Engineer: How does a binder cover a helical surface where exposed aromatic and aliphatic side chains lie beside acidic ones? It has to bury the greasy groups without stranding the charges away from water. The target is an adenylyltransferase SoFic-like C-terminal domain-containing protein from Gracilimonas.

Its sequence: MISHKPEYYSLLRGVTEQQDWEPWLIFMLKAVEVTAEKTMKRIDDIRILLDEILEEAKHKLPDRVYSKELIELLFEQPYCKVKFLVDRNLAKRQTAADYLKELERAGILKSKQVGREMLYLNTRLYELLSS

The starting minibinder, 93 residues long: DPFKIQLLLVKIFLKKIAKLVKELKSPNAKKIIKLLERILRKFEKLFKKAKKSFSKKAFYFQFKKAIKLLEPVVKVLKKVLKKKKKKKKKKKK

The predicted pose of the binder on its target:
């Protein structure tokens, strides 16, 4: 997108020096179009990943822990914490902490201490959103 | 709904660009208008897909990226149009 800096600056110079605005405009509009296309592909890939993690979790988690709603919560953003589960009425605080530990043991989440809080990263989702 | 607001802003910027392209009277105006219409259709499709996604917060950011790209396009085209009108005014004198 804008990562093609030499082409961007060359085309912008054409606008300012030669009033040749059309190539620069088309370059910018194509960058916007690519943003939409990449985002739509990411939505599709995230759906595939969600389906994969749902199946993985069904087999790896204890029955008392696994729910479709729990796994779907992990996809609202690429990290989770105990408060998110409590706010969604998935579990009370102690049970929510147990669920997140079980998800880490299963390899679905990875914990990271950030200040006073324990965050649980959905690393596969994070990588998909950042690619 | 801030997500819907972002789609509306994309539409507004694309309409402004279409108007400016028409005022510049480029021989390629029809091609550029078709591209703008295609882009709008893709963002409308993206909006519908993103609303159904559990990850919709991340996709809100992508609309903001699009707006950040479109904003300078409007500014540059306005400057080009202003210079064209100044040159036209000088030729008449």

Analyst: The structures and binding effects here are all computed, and only experiments could confirm them. In the starting model, binder helices 2 and 3 lie along the target helix that carries W21, L29, E33 and M40. The end of binder helix 1 meets target W21, and the loop between helices 2 and 3 reaches target F75. Each candidate is compared with the template, the best design up to that point.

Engineer: What does I17M in binder helix 1 do?

Analyst: Predicted binding is improved, and this becomes the template. Isoleucine grazes target L25 and L29, while methionine grazes only L29, so local contacts don't explain the gain. Elsewhere, binder F59 meets target L129 and binder Q62 hydrogen-bonds to its backbone, while some packing against target E22, A31 and T39 is lost. The flexible methionine may let the helices settle differently.

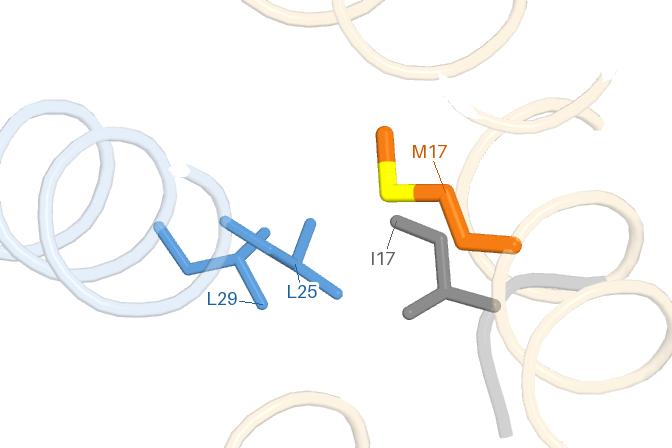
Binder swap I17M, with the old side chain gray, the new one orange, and target L25 and L29 blue. Each close-up shows one of several predicted models, with close polar atoms joined by dashes; the text goes by what most predictions agree on, which may be fewer bonds.

Engineer: How about V21F in helix 1 with L69K in helix 3?

Analyst: The pair is predicted to be deleterious. Phenylalanine rests against target L25, which valine only brushes, but lysine gives up leucine's light touch on target V32 and T35. Binder F43 also loses target A36, and binder L77 loses target W21. Either swap could be responsible.

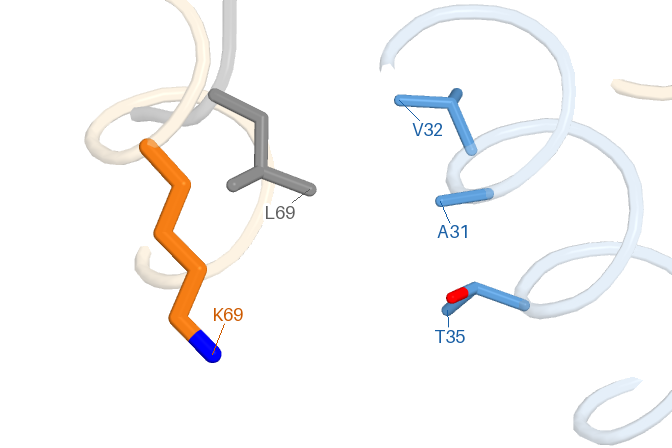
Binder swap L69K with target A31, V32 and T35.

Engineer: And I32W with K42Y, both in helix 2?

Analyst: Predicted binding is greatly reduced. Tryptophan keeps isoleucine's contacts with target L25 and I26, adds W21 and L29, and hydrogen-bonds to E22. Tyrosine reaches target M40 and hydrogen-bonds to E37, but lysine's salt bridges to E33 and E37 disappear. Lost charge pairing or crowding by the rings may outweigh the added contact.

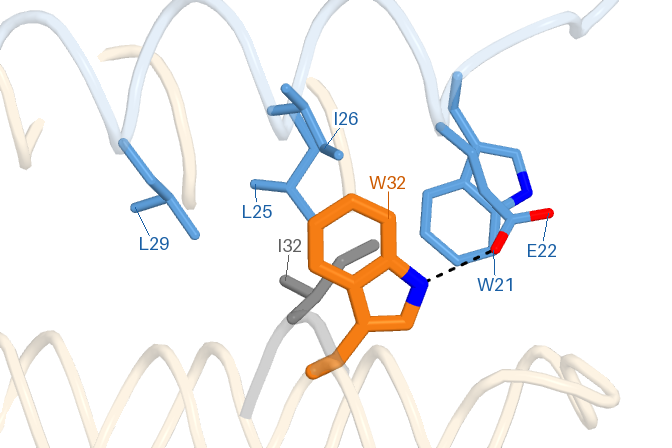
Binder swap I32W with target W21, E22, L25, I26 and L29.

Engineer: What happens with K42E in helix 2 and L70H in helix 3?

Analyst: This candidate is predicted to be strongly deleterious. Where lysine bridges target E33 and E37, glutamate puts a negative charge beside E37. Histidine still touches target V32, but is more polar than leucine. Repulsion is a plausible cause, though the histidine may contribute.

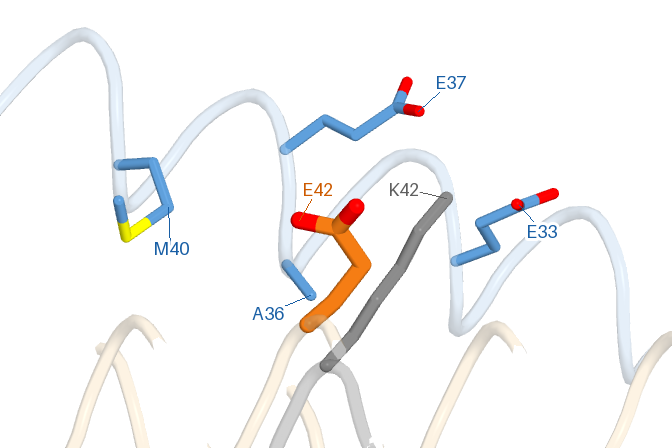
Binder swap K42E with target E33, A36, E37 and M40.

Engineer: What about R38F in helix 2 with A58L in helix 3?

Analyst: Predicted binding is sharply reduced. Phenylalanine lies against target E33 without replacing arginine's salt bridge. Leucine keeps alanine's contact with target L129 and extends to E76, Q77 and L125, while binder F59 and Q62 lose their hold on L129. Covering a carboxylate with a nonpolar ring may be costly, as may that rearrangement.

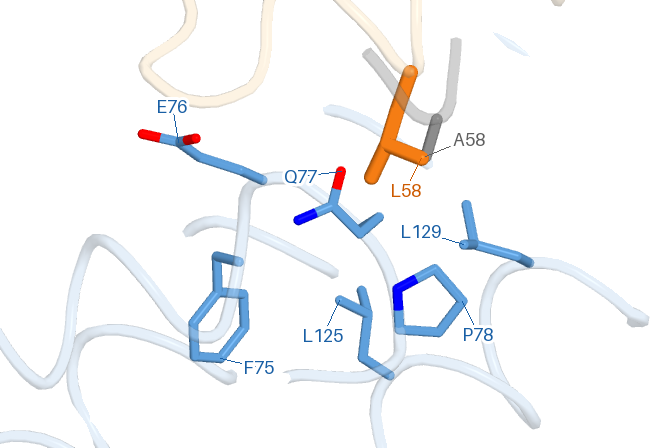
Binder swap A58L with target F75, E76, Q77, P78, L125 and L129.

Engineer: And F54P, in the loop before helix 3, with A58M?

Analyst: Together they are predicted to be beneficial, and both join I17M in the template. Phenylalanine touches target L50 and E72, whereas proline sits against I46, L50 and F75. Methionine retains alanine's contact with target L129. The backbone of binder K52 gains a hydrogen bond to target R47, and binder S55 meets target I46, although binder F43 and F59 lose some packing. Proline's ring may hold the loop in a shape that suits this hydrophobic patch, but neither swap can be credited alone.

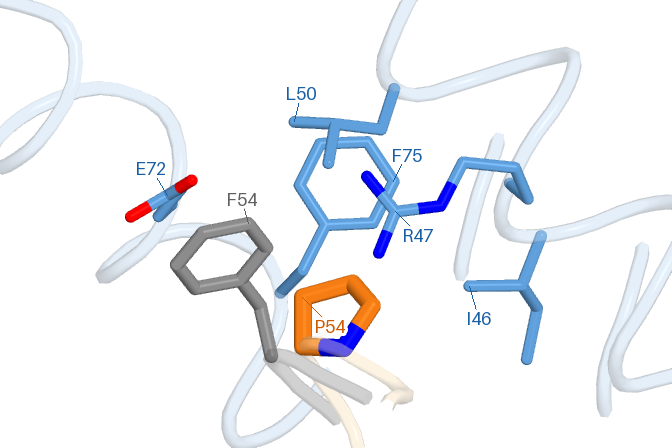
Binder swap F54P with target I46, R47, L50, E72 and F75.

Engineer: How does V73I in helix 3 fare?

Analyst: Predicted binding is unchanged, so the template keeps valine. Both side chains contact target W24. Isoleucine's extra carbon also reaches target M28, with no evident benefit.

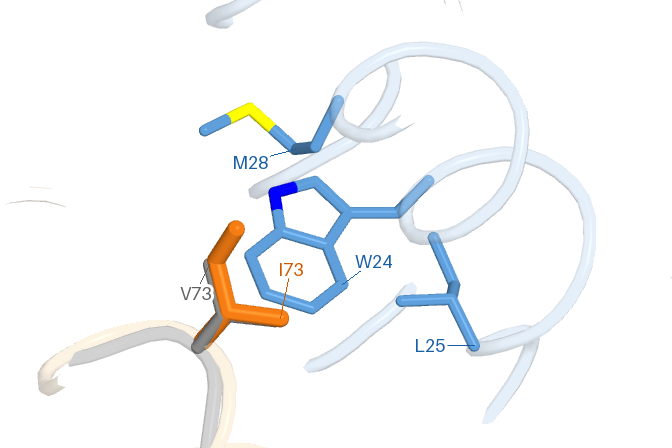
Binder swap V73I with target W24, L25 and M28.

Engineer: And K68R, in the same helix?

Analyst: It is predicted to be neutral. Neither residue makes lasting contact with the target, and the swap preserves the positive charge.

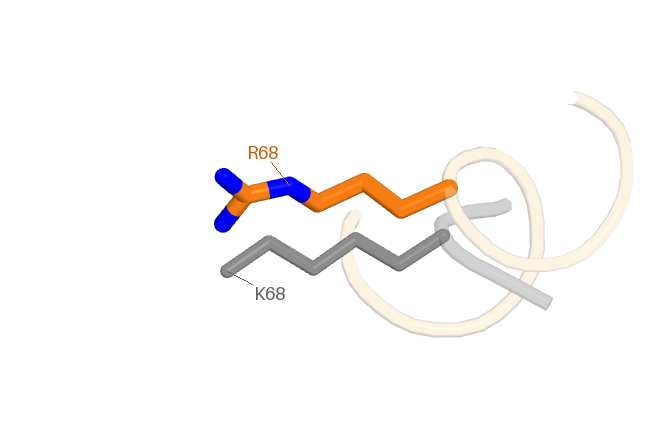
Binder swap K68R, with no target residue near enough to draw.

Engineer: What does N28E do in the loop after helix 1?

Analyst: It leaves predicted binding about the same. Asparagine hydrogen-bonds to target E22, while glutamate simply lies against it. Adjacent acids might be expected to repel, but water may screen them at this edge of the interface.

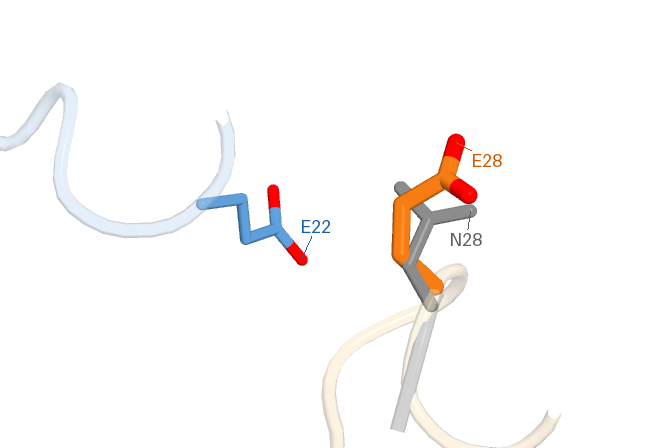
Binder swap N28E with target E22.

Engineer: What about V76Q in helix 3?

Analyst: The swap is predicted to be neutral. Glutamine rests against target W24 as valine does. Its methylene groups may supply enough nonpolar surface to stand in for valine against the ring.

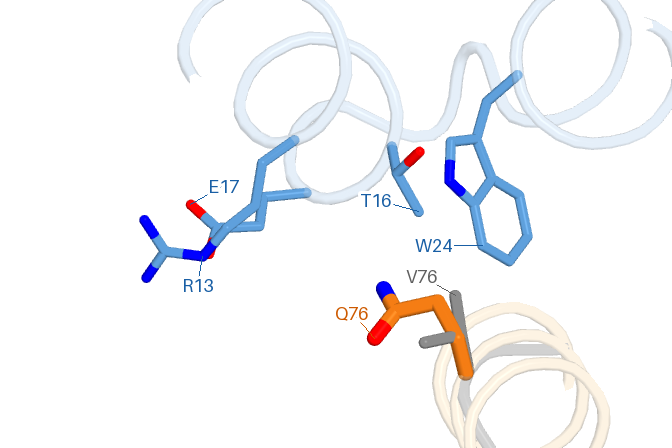
Binder swap V76Q with target R13, T16, E17 and W24.

Engineer: And S53H with S55A, on either side of binder P54?

Analyst: Predicted binding is greatly reduced. Binder S53 only skims target I43, I46 and R47, whereas histidine presses against I43 and I46 and hydrogen-bonds to the I43 backbone. Alanine lacks the hydroxyl of binder S55, and both the hydrogen bond to the target F75 backbone and the contact with I46 go. Binder K52 also loses its bond to target R47. The pair probably disturbs how the loop sits.

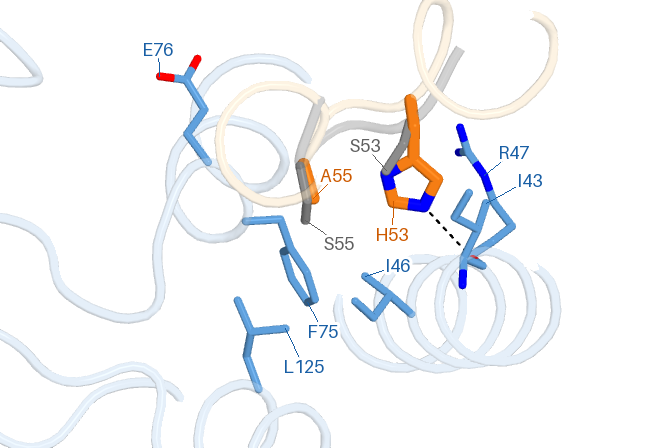
Binder swaps S53H and S55A with target I43, I46, R47, F75, E76 and L125.

Engineer: What comes of K65R with P72I, both in helix 3?

Analyst: Predicted binding is essentially unchanged. Neither position steadily engages the target, before or after. Removing a proline can regularize a helix, and binder Q62 gains a hydrogen bond to target T39 while binder L69 meets target M28, but no advantage follows.

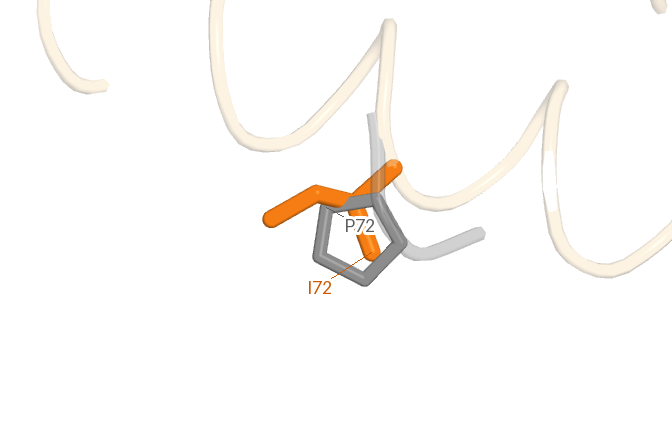
Binder swap P72I, with no target residue close enough to show.

Engineer: What if M17I restores the original residue in helix 1?

Analyst: That is predicted to be deleterious, so methionine stays. Isoleucine contacts target L25, where methionine only grazes L29, and binder F43 and F59 regain some packing. However, binder I32 loses target W21 and I26, and binder S26 loses packing against target E22. Methionine is thus favored in both backgrounds, perhaps through its effect on neighboring side chains.

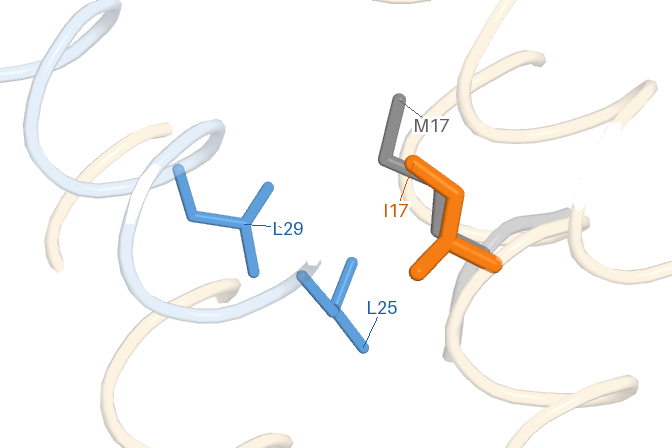
Binder swap M17I with target L25 and L29.

Engineer: How does the loop swap S53H do with L69A in helix 3?

Analyst: Predicted binding is reduced. Histidine again replaces serine's light touch with packing against target I43 and I46 and a backbone hydrogen bond. Yet binder P54 loses target F75, and binder S55 loses target I46. Neither leucine nor alanine at binder position 69 holds the target in this comparison, so the loop is the likelier cause.

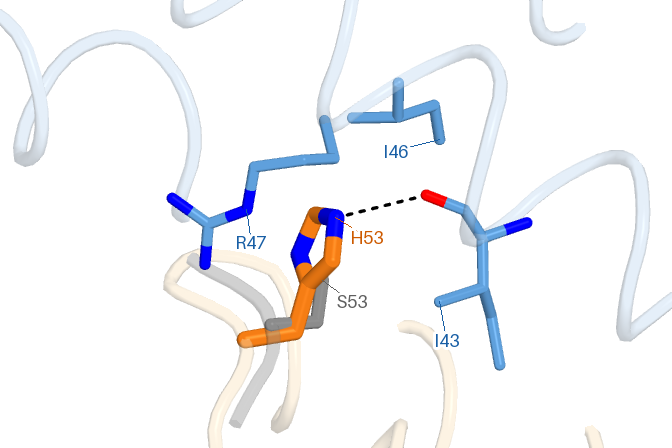
Binder swap S53H with target I43, I46 and R47.

Engineer: And L46I in helix 2 with S53H?

Analyst: The combination is predicted to be strongly deleterious. In the template, binder L46 nestles among target A36, T39 and M40, and binder S53 lies lightly on the target. The candidate cannot be placed reliably, so its contacts are unknown. Isoleucine branches close to the backbone and might fit this helical site poorly, but that is conjecture.

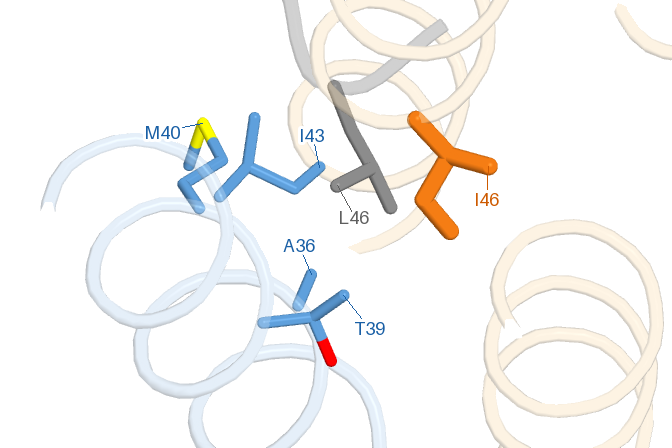
Binder swap L46I, laid onto the template's pose, with target A36, T39, M40 and I43.

Engineer: What about V10I in helix 1 with S53H?

Analyst: Here predicted binding is reduced. Binder position 10 has no persistent target contact with either residue. Histidine engages target I43 and I46 more closely than serine does, but despite some gains elsewhere, binder K52 loses its bond to target R47 and binder P54 loses target F75. S53H never appears alone, yet every candidate carrying it fares worse, which suggests that its bulk displaces the loop.

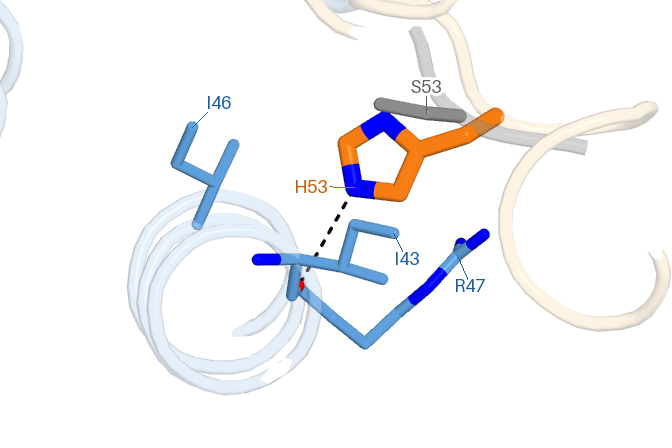
Binder swap S53H beside target I43, I46 and R47.

Engineer: And P27S, in the loop after helix 1, with E44Q in helix 2?

Analyst: They are predicted to be neutral. Serine brushes target E22 much as proline does, and binder position 44 has no steady partner on the target either way. Binder N28 loses its hydrogen bond to target E22, which again suggests that this bond is dispensable.

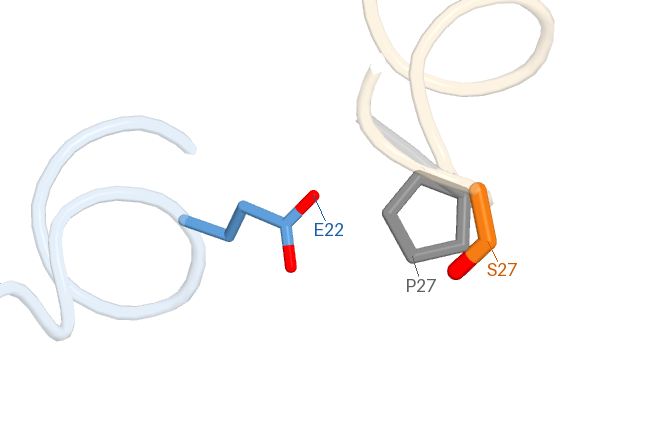
Binder swap P27S with target E22.

Engineer: Which design comes out best overall?

Analyst: The template carrying I17M, F54P and A58M. Its predicted binding is greatly improved over the start, and its interface is modelled with confidence.

Its sequence: DPFKIQLLLVKIFLKKMAKLVKELKSPNAKKIIKLLERILRKFEKLFKKAKKSPSKKMFYFQFKKAIKLLEPVVKVLKKVLKKKKKKKKKKKK

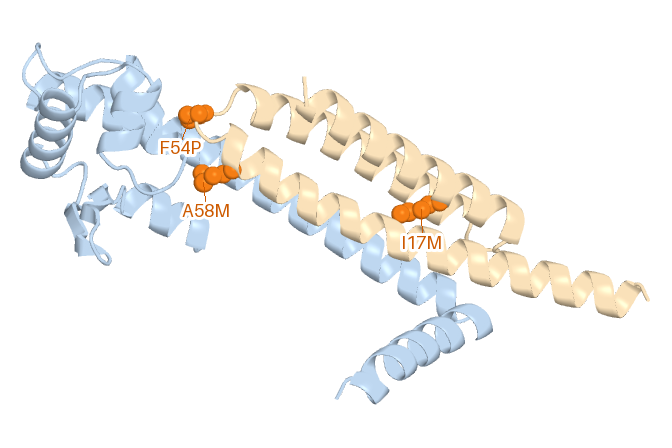
The whole final complex, with the target pale blue, the binder pale orange, and the side chains changed by I17M, F54P and A58M as orange spheres.

Engineer: So what does this target want from a binder?

Analyst: The predictions favor a long hydrophobic face bordered by positive charge. Binder V21, L24, I32, L77 and V80 surround target W21, and binder V73 and V76 cover target W24, with isoleucine tolerated at 73 and glutamine at 76. Binder L35, L36 and I39 cover target L29, while binder L46 and F59 continue the strip from target A36 to I46. Alongside it, binder R38, K42 and K49 pair with the acidic row of target E33, E37 and D44. Many of these positions are never varied, so their roles rest on modelled contacts alone.

In the binder, the predictions also favor methionine at 17 and the combination of proline at 54 with methionine at 58. Around that proline they favor serines, small at 53 and able at 55 to hydrogen-bond to the target F75 backbone.

The changes to avoid, all inferred from paired swaps, are removing the positive charge at binder 38 or 42, putting histidine at 53, and possibly adding bulky rings at 21 or 32. A larger side chain often touches more of this target without improving predicted binding, so judge it also by the contacts its neighbors lose.